Designing a nanobody against a plant TOG domain protein

The target, an XMAP215/Dis1/CLASP TOG domain-containing protein from Pentapetalae: MHFCLKKTCFIFERMSKIMKEHKNPKVLSEGLLWMVSAVDDFGVAHLKLKDVIDFCKDTGLQSSAAATRNATIKLIGASHKFVGPDIKAFLSDVKPALLSAVEAECEKNPFEVHVHTDR

The starting nanobody: QVQLVESGGGLVQAGGSLRLSCAASGFTFDNAIMHWYRQAPGKEREWVAAIYPLAGTTHYADSVKGRFTISRDNAKNTVYLQMNSLKPEDTAVYYCNVVIPYSRRSREEYWGQGTQVTVSS

Here is the predicted structure of the unmutated complex.
């Protein structure tokens, strides 16, 4: 588990660098979908999550390509499982139509972090 | 190894103030939802406050709203609880808490050892 989490962090950092330097929307959307799978399988504990969500906000959601926007929304949704409503608060300045799509995707990925309350 | 180390507790008169600190290590602090809990003698452990990592959104138990402020310093891997207008009923051991979501199915909860706060009348 921990080795896989460190490997996921390394892979994401390389994918993020490649995505910044690459202008092909198909390569970007496929990379984002790969990150969705990595987040689903390994969580976010060892990722630089703010950097991931900043990229989603500044690049992924701003893409003219629908496939890239959709993959970005899925990555935000997968991350919501681990960080909850804070991710929507962080994205609150995104255009209303995109924010609505993000909110819908987050509803598909419920936040289930168990915390000790009242006991 | 995950460690949470609280400090800053002590004896204080009613109406006074204390600031608690929790130094964290062994996990990616910047992604973590950090919590304060407290437990008074003979009582169940009670949630006090939470601070979220991305937007810094804060939440408080009704019993402490307006008197306590949770904050975080990501550069120091530290979460704080500023406690003002303290009352005798705030007397408790205060615990720092984190749940680390390693995967969808693997979540580990971690607690500090606690710091005693005693509020005298």
């Amino acid at each position: 588990m921990h080795f896989c989490l460190k490997k996921t962090c390394f892979i994401f950092e390389r994918m993020s660098k490649i995505m910044k330097e690459h202008k092909n929307p198909k390569v970007l959307s496929e990379g984002l979908l790969w990150m969705v799978s990595a987040v689903d399988d390994f969580g976010v504990a060892h990722l630089k999550l703010k950097d991931v969500i900043d990229f989603c906000k500044d690049t992924g959601l701003q893409s003219s390509a629908a496939a890239t926007r959709n993959a970005t929304i899925k990555l935000i949704g997968a991350s919501h499982k681990f960080v909850g409503p804070d991710i929507k608060a962080f994205l609150s300045d995104v255009k209303p139509a995109l924010l609505s799509a993000v909110e819908a995707e987050c509803e598909k990925n419920p936040f289930e972090v168990h915390v000790h309350t009242d006991r | 190894q995950v460690q949470l180390v609280e400090s800053g507790g002590g004896l204080v008169q009613a109406g006074g103030s204390l600031r608690l600190s929790c130094a964290a290590s062994g996990f990616t602090f910047d992604n973590a939802i950090m919590h304060w809990y407290r437990q008074a003698p003979g009582k169940e452990r009670e949630w006090v406050a939470a601070i979220y990592p991305l937007a810094g959104t804060t939440h408080y138990a009704d019993s402490v709203k307006g008197r306590f402020t949770i904050s975080r310093d990501n550069a120091k891997n530290t979460v704080y609880l500023q406690m003002n207008s303290l009352k005798p009923e705030d007397t408790a051991v205060y615990y720092c808490n984190v749940v680390i979501p390693y995967s969808r199915r693997s979540r580990e909860e971690y607690w500090g050892q606690g710091t005693q706060v005693t509020v005298s009348s």

The site combines helices and loops. The binder's CDR1 meets the target's backbone around Val44 to Leu49, CDR2 lies against the target helix bearing Asp86 and Phe90, and CDR3 reaches target Phe82 and the loop around Glu112. Numbering is sequential along each chain, not an antibody scheme.

All structures and effects here are a structural model's predictions, plausible but untested by experiment. Every mutation is in the binder, and each mutant is made from the best design so far, the parent sequence.

Problem: Thr28 hydrogen-bonds to the backbone of target Ala45, and Tyr102 rests on target Ala45 and His46. What does Thr28Asp + Tyr102Asp do?

Solution: The mutant scores below the parent sequence and is dropped. Asp28 bonds to the backbone of target His46 instead, while Asp102 finds no lasting partner. Lost aromatic packing may contribute, though the mutations are not separated.

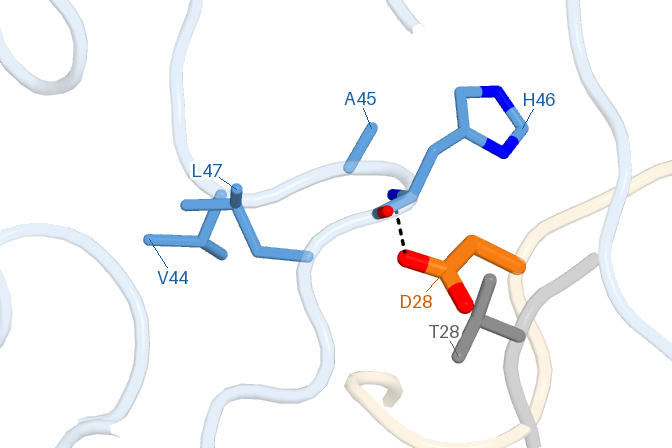
Thr28Asp near target Ala45 and His46, with the old side chain gray, the new one orange and target residues blue. Throughout, dashed lines are the polar contacts of just the one model drawn; a bond that most other predictions lack is treated as absent in the text.

Problem: Asp30 has no stable contact, and Pro101 in CDR3 leans on target Phe82. How does Asp30Glu + Pro101His fare?

Solution: It is expected to be a stronger binder and becomes the parent sequence. Glu30 grazes target Lys48. His101 keeps target Phe82 and adds packing and a hydrogen bond with target His114, while binder Gly56 and Thr57 gain backbone hydrogen bonds to target Asp86. The broader interface plausibly explains the pair's gain.

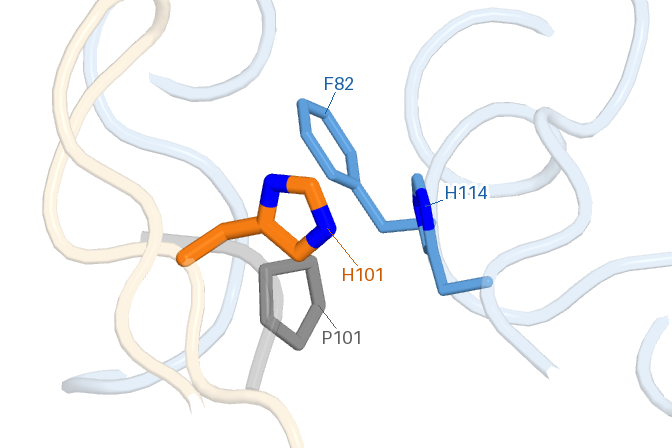
Pro101His beside target Phe82 and His114.

Problem: Asn31 hydrogen-bonds to the backbone of target Val44, Leu47 and Leu49, and Glu109 bonds to target His116. What follows from Asn31Ser + Glu109Asn?

Solution: This mutant scores above the parent sequence, and both mutations carry forward. Ser31 keeps the bonds to target Leu47 and Leu49, and Asn109 only brushes target His114 and Val115. The binder shifts, bringing its Pro53 onto target Val83 and losing the bond from His101 to target His114. A smaller residue at 31 may seat better, but either mutation could be responsible.

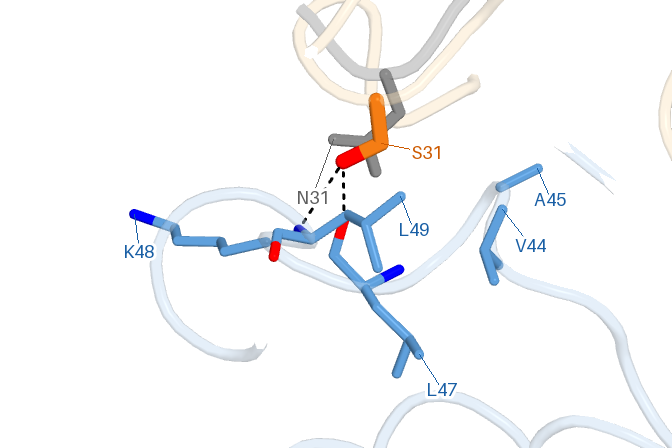
Asn31Ser beside target Val44, Leu47 and Leu49.

Problem: Ser31 now holds the backbone of target Leu47 and Leu49, near target lysines. What about Ser31Asp?

Solution: It scores far below the parent sequence, so serine stays. Asp31 bonds to the backbone of target Leu49 and Lys50, and binder Glu30 gains a salt bridge to target Lys48, but contacts with target His46, Leu47 and Val83 go. Stripping water from a carboxylate may cost more than the new bonds repay.

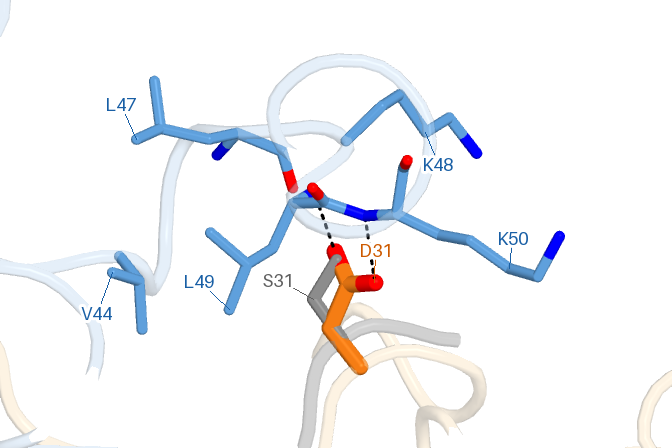
Ser31Asp with target Leu47, Lys48, Leu49 and Lys50.

Problem: Leu54 in CDR2 nestles among target Leu49, Lys50, Ile53, Ile87 and Phe90, its backbone bonded to target Asp86. Ser103 skims target Asp41 and Phe42. Where does Leu54Thr + Ser103Asn land?

Solution: A much weaker binder is expected, and the parent sequence stands. The model cannot place the mutant reliably. Short, polar threonine probably fills the hydrophobic pocket poorly, although Asn103 may contribute.

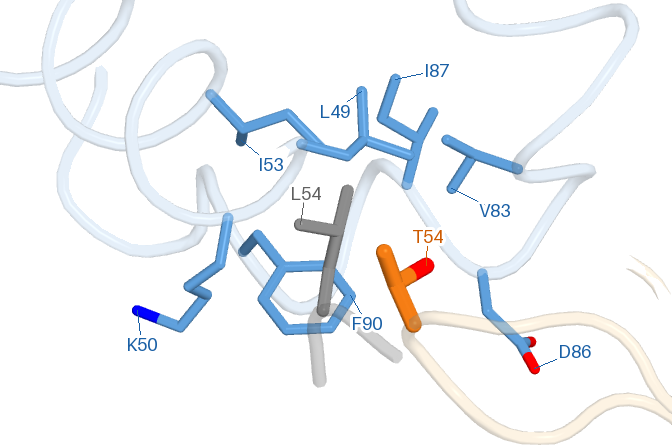
Leu54Thr among target Leu49, Ile53, Ile87 and Phe90.

Problem: Arg104 in CDR3 makes a salt bridge and a backbone hydrogen bond with target Asp41. What happens when Arg104Glu reverses the charge?

Solution: The mutant scores above the parent sequence and replaces it. Glu104 pairs with target Lys81, despite lying near the like charge of target Asp40, and binder Arg107 gains a salt bridge to target Glu112. Arginine sits near target Lys81 in the starting design, so relief of repulsion is one possible reason.

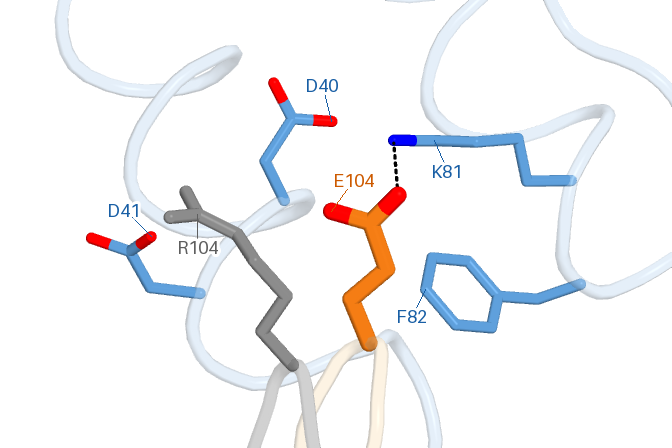
Arg104Glu with target Asp40, Asp41 and Lys81.

Problem: Ile33 touches target Phe111, and Leu54 sits against target Leu49, Lys50, Ile87 and Phe90. What comes of Ile33Phe + Leu54Phe?

Solution: The pair scores far below the parent sequence and is discarded. No dependable binding arrangement emerges. Both positions stay hydrophobic, so the likely trouble is the size or shape of one or both rings.

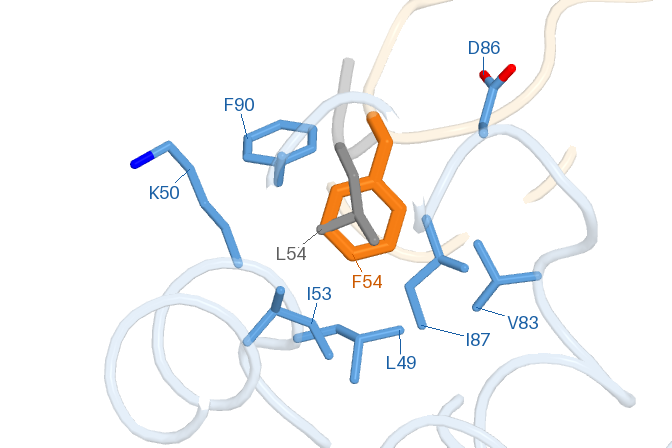
Leu54Phe among target Leu49, Lys50, Ile87 and Phe90.

Problem: Thr57 bonds to target Asp86 through backbone and side chain, and His101 lies on target Phe82. How does Thr57Asn + His101Met compare?

Solution: It is expected to be a much weaker binder and is not kept. Met101 still meets target Phe82, but Asn57 makes only glancing contact with target Asp86 and Ala89. The lost hydrogen bonds are a likely cause, though methionine may also substitute poorly for histidine.

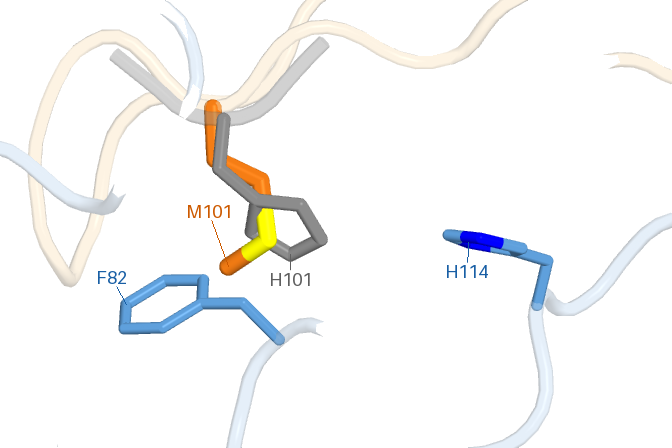
His101Met beside target Phe82 and His114.

Problem: Thr28 bonds to the backbone of target Ala45, while Leu54 fills its pocket and bonds to target Asp86. What is the effect of Thr28Ala + Leu54Pro?

Solution: The parent sequence stays, as this mutant scores far below it. No trustworthy complex is predicted. Alanine lacks a hydroxyl, and proline restricts the backbone and lacks an amide hydrogen, so both loops could lose their hold.

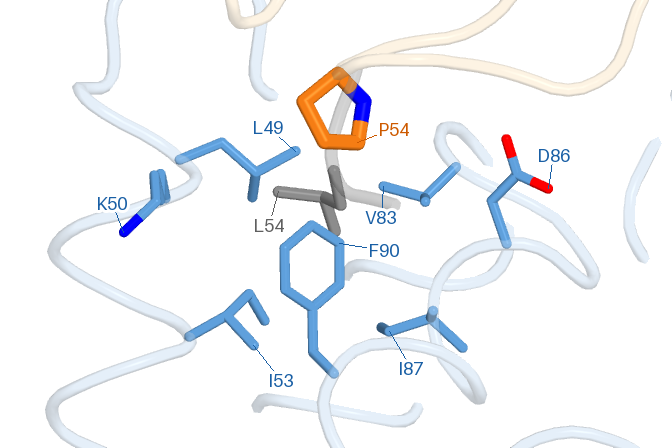
Leu54Pro with target Asp86, Ile87 and Phe90.

Problem: His35 contacts target Val115. Ala55 lies against target Ala89 and Phe90, its backbone bonded to target Asp86. What does His35Trp + Ala55Asn bring?

Solution: It scores far below the parent sequence and is set aside. Trp35 meets target His114 and His116 instead. Asn55 keeps the backbone bond and target Ala89 but loses Phe90. That nonpolar patch may prefer a small side chain, or tryptophan may be too bulky.

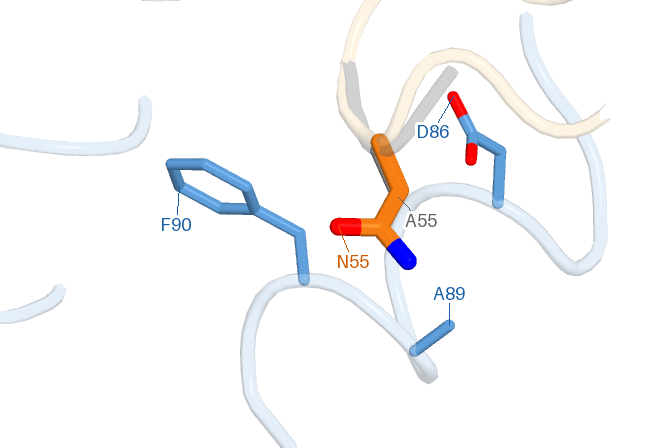
Ala55Asn beside target Asp86, Ala89 and Phe90.

Problem: Ile33 rests against target Phe111, and Gly56 just reaches target Asp86. How does Ile33Thr + Gly56Asn turn out?

Solution: Much weaker binding is expected, so neither mutation stays. Thr33 loses target Phe111 and only grazes Phe82, while Asn56 remains marginal. Lost hydrophobic packing is a reasonable explanation, as is losing glycine's flexibility in CDR2.

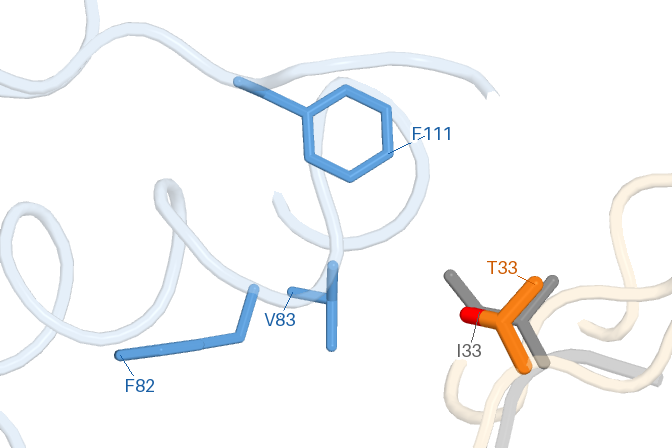
Ile33Thr with target Phe82, Val83 and Phe111.

Problem: Leu54 sits between target Leu49 and Phe90, and Tyr102 now only brushes target Asp41, Phe42 and His46. What about Leu54Asn + Tyr102Leu?

Solution: This mutant scores far below the parent sequence and is dropped. Its placement is too uncertain to assign contacts. Asparagine is roughly leucine's size but polar, which suggests a mismatch with the pocket, without clearing Leu102.

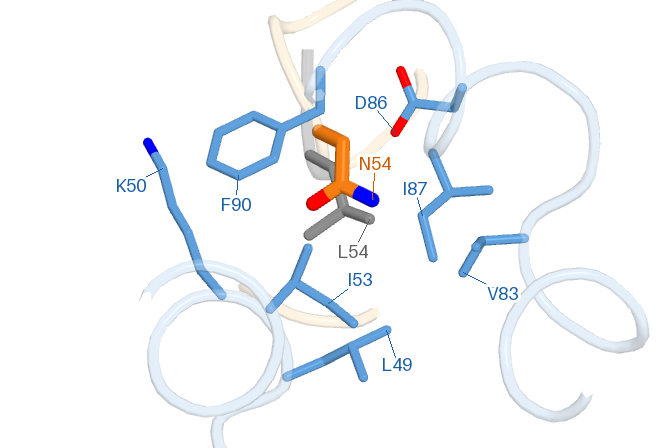
Leu54Asn, laid onto the earlier design's pose, among target Leu49, Ile87 and Phe90.

Problem: Glu104 pairs with target Lys81 and lies near target Asp40. What does Glu104Tyr do?

Solution: It scores about level with the parent sequence, which keeps glutamate. Tyr104 lightly touches target Asp40 and Asp41, and the salt bridge is gone. The earlier gain therefore probably owes more to removing arginine than to forming that bridge.

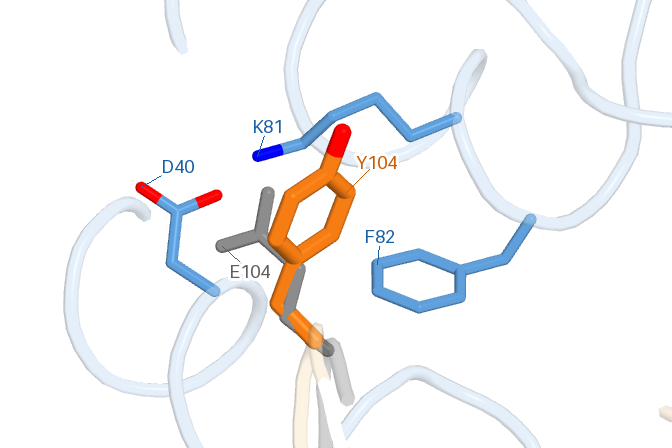
Glu104Tyr with target Asp40, Lys81 and Phe82.

Problem: His35 in CDR1 leans on target Val115. How does His35Tyr fare?

Solution: Predicted binding is about unchanged, and histidine stays. Tyr35 keeps target Val115 and adds His114, while binder Glu104 gains a backbone bond to target Asp40. The added contacts bring no clear benefit, but there seems to be room for a somewhat larger ring.

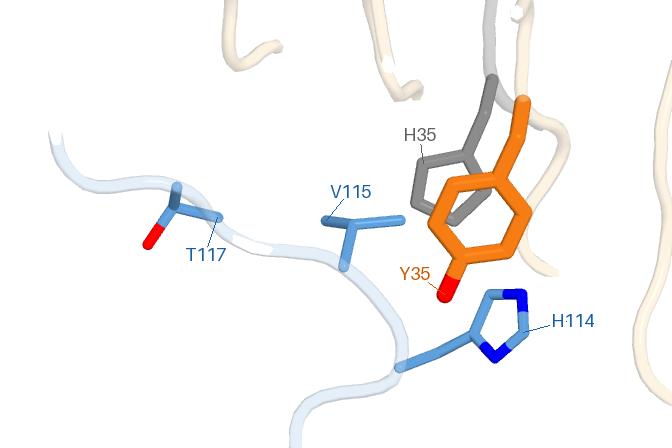
His35Tyr beside target His114, Val115 and Thr117.

Problem: Leu54 occupies the pocket by target Ile87 and Phe90, and Tyr102 skims target Asp41, Phe42 and His46. Where does Leu54Phe + Tyr102Pro land?

Solution: It scores far below the parent sequence and is discarded, with no reliable docking. Both mutants carrying Phe54 behave this way, pointing to a poor fit for the ring, although proline could also distort CDR3.

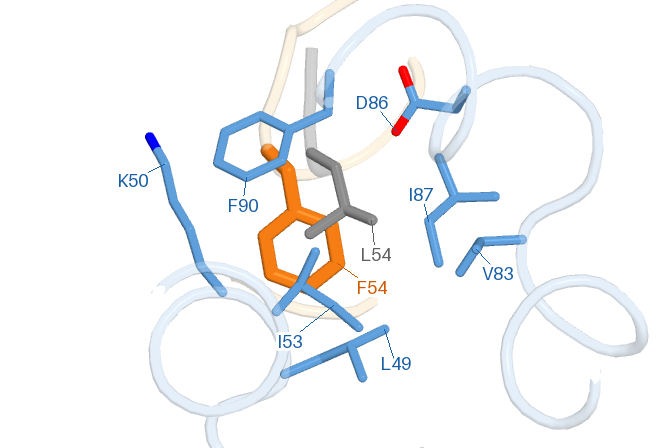
Leu54Phe, laid onto the earlier design's pose, among target Leu49, Ile87 and Phe90.

Problem: Pro53 lightly contacts target Val83 and Asp86, and His101 rests on target Phe82. What follows from Pro53Gly + His101Tyr?

Solution: The mutant is expected to be a much weaker binder and is not kept. Tyr101 retains target Phe82, and Gly53 grazes target Asp86. Binder Ser31 loses its bonds to target Leu47 and Leu49, and binder Leu54 slips off that same Leu49. A looser CDR2 or the larger ring may unseat these anchors.

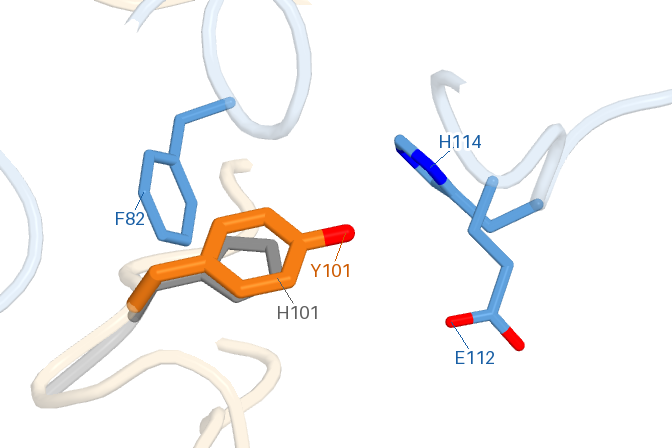
His101Tyr with target Phe82, Glu112 and His114.

Problem: Gly56 sits at the edge of target Asp86, and His101 meets target Phe82. What comes of Gly56Leu + His101Ser?

Solution: It scores far below the parent sequence, which stands. The model finds no convincing complex, so contacts cannot explain the result. Leucine may strain the CDR2 turn, and serine may be too short to cover target Phe82.

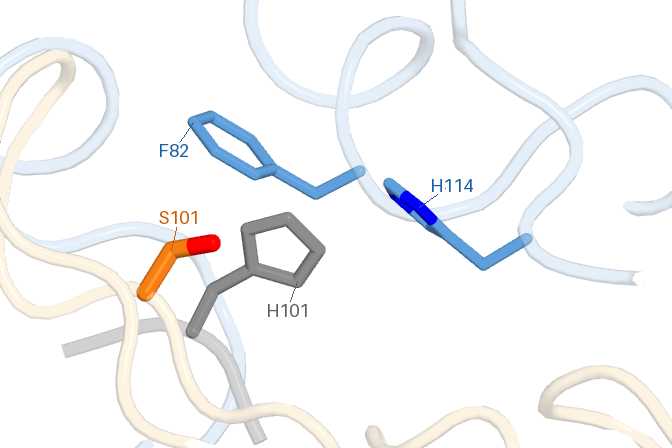
His101Ser beside target Phe82 and His114.

The best design carries Asp30Glu + Asn31Ser + Pro101His + Arg104Glu + Glu109Asn. It scores far above the start, and its interface is predicted with moderate confidence.

Its sequence: QVQLVESGGGLVQAGGSLRLSCAASGFTFESAIMHWYRQAPGKEREWVAAIYPLAGTTHYADSVKGRFTISRDNAKNTVYLQMNSLKPEDTAVYYCNVVIHYSERSRENYWGQGTQVTVSS

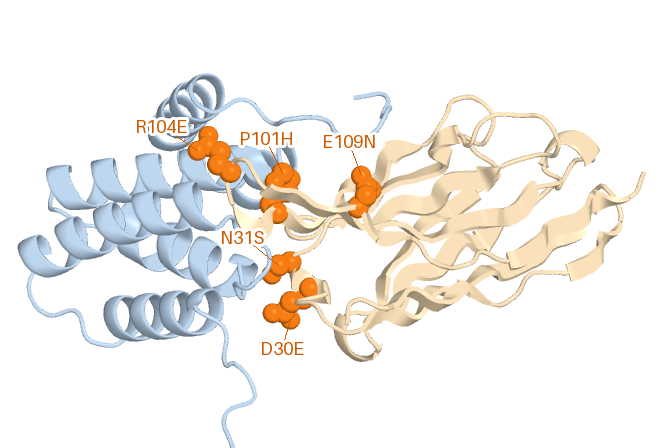
The whole final complex, target pale blue and binder pale orange, with side chains that differ from the start as orange spheres.

What, then, does this target want? The predictions favor leucine at binder position 54, in the pocket formed by target Leu49, Lys50, Ile87 and Phe90. Every mutant replacing it scores far lower, though each carries another mutation. Around it, they favor keeping the binder's Pro53, small Ala55 and Gly56, and Thr57, so that CDR2 hydrogen-bonds to target Asp86.

In CDR1, they favor small, neutral serine at 31 against the target backbone, and isoleucine at 33 against target Phe111. Histidine or tyrosine at 35 covers target Val115. In CDR3, they favor histidine at 101 on target Phe82, on evidence from paired mutations only, and glutamate or tyrosine over arginine at 104.

They disfavor aspartate at 31 and, less certainly, polar residues, phenylalanine or proline at 54 and added bulk at 55 and 56. Preserving the fit of CDR1 and CDR2 appears to matter more than adding a salt bridge.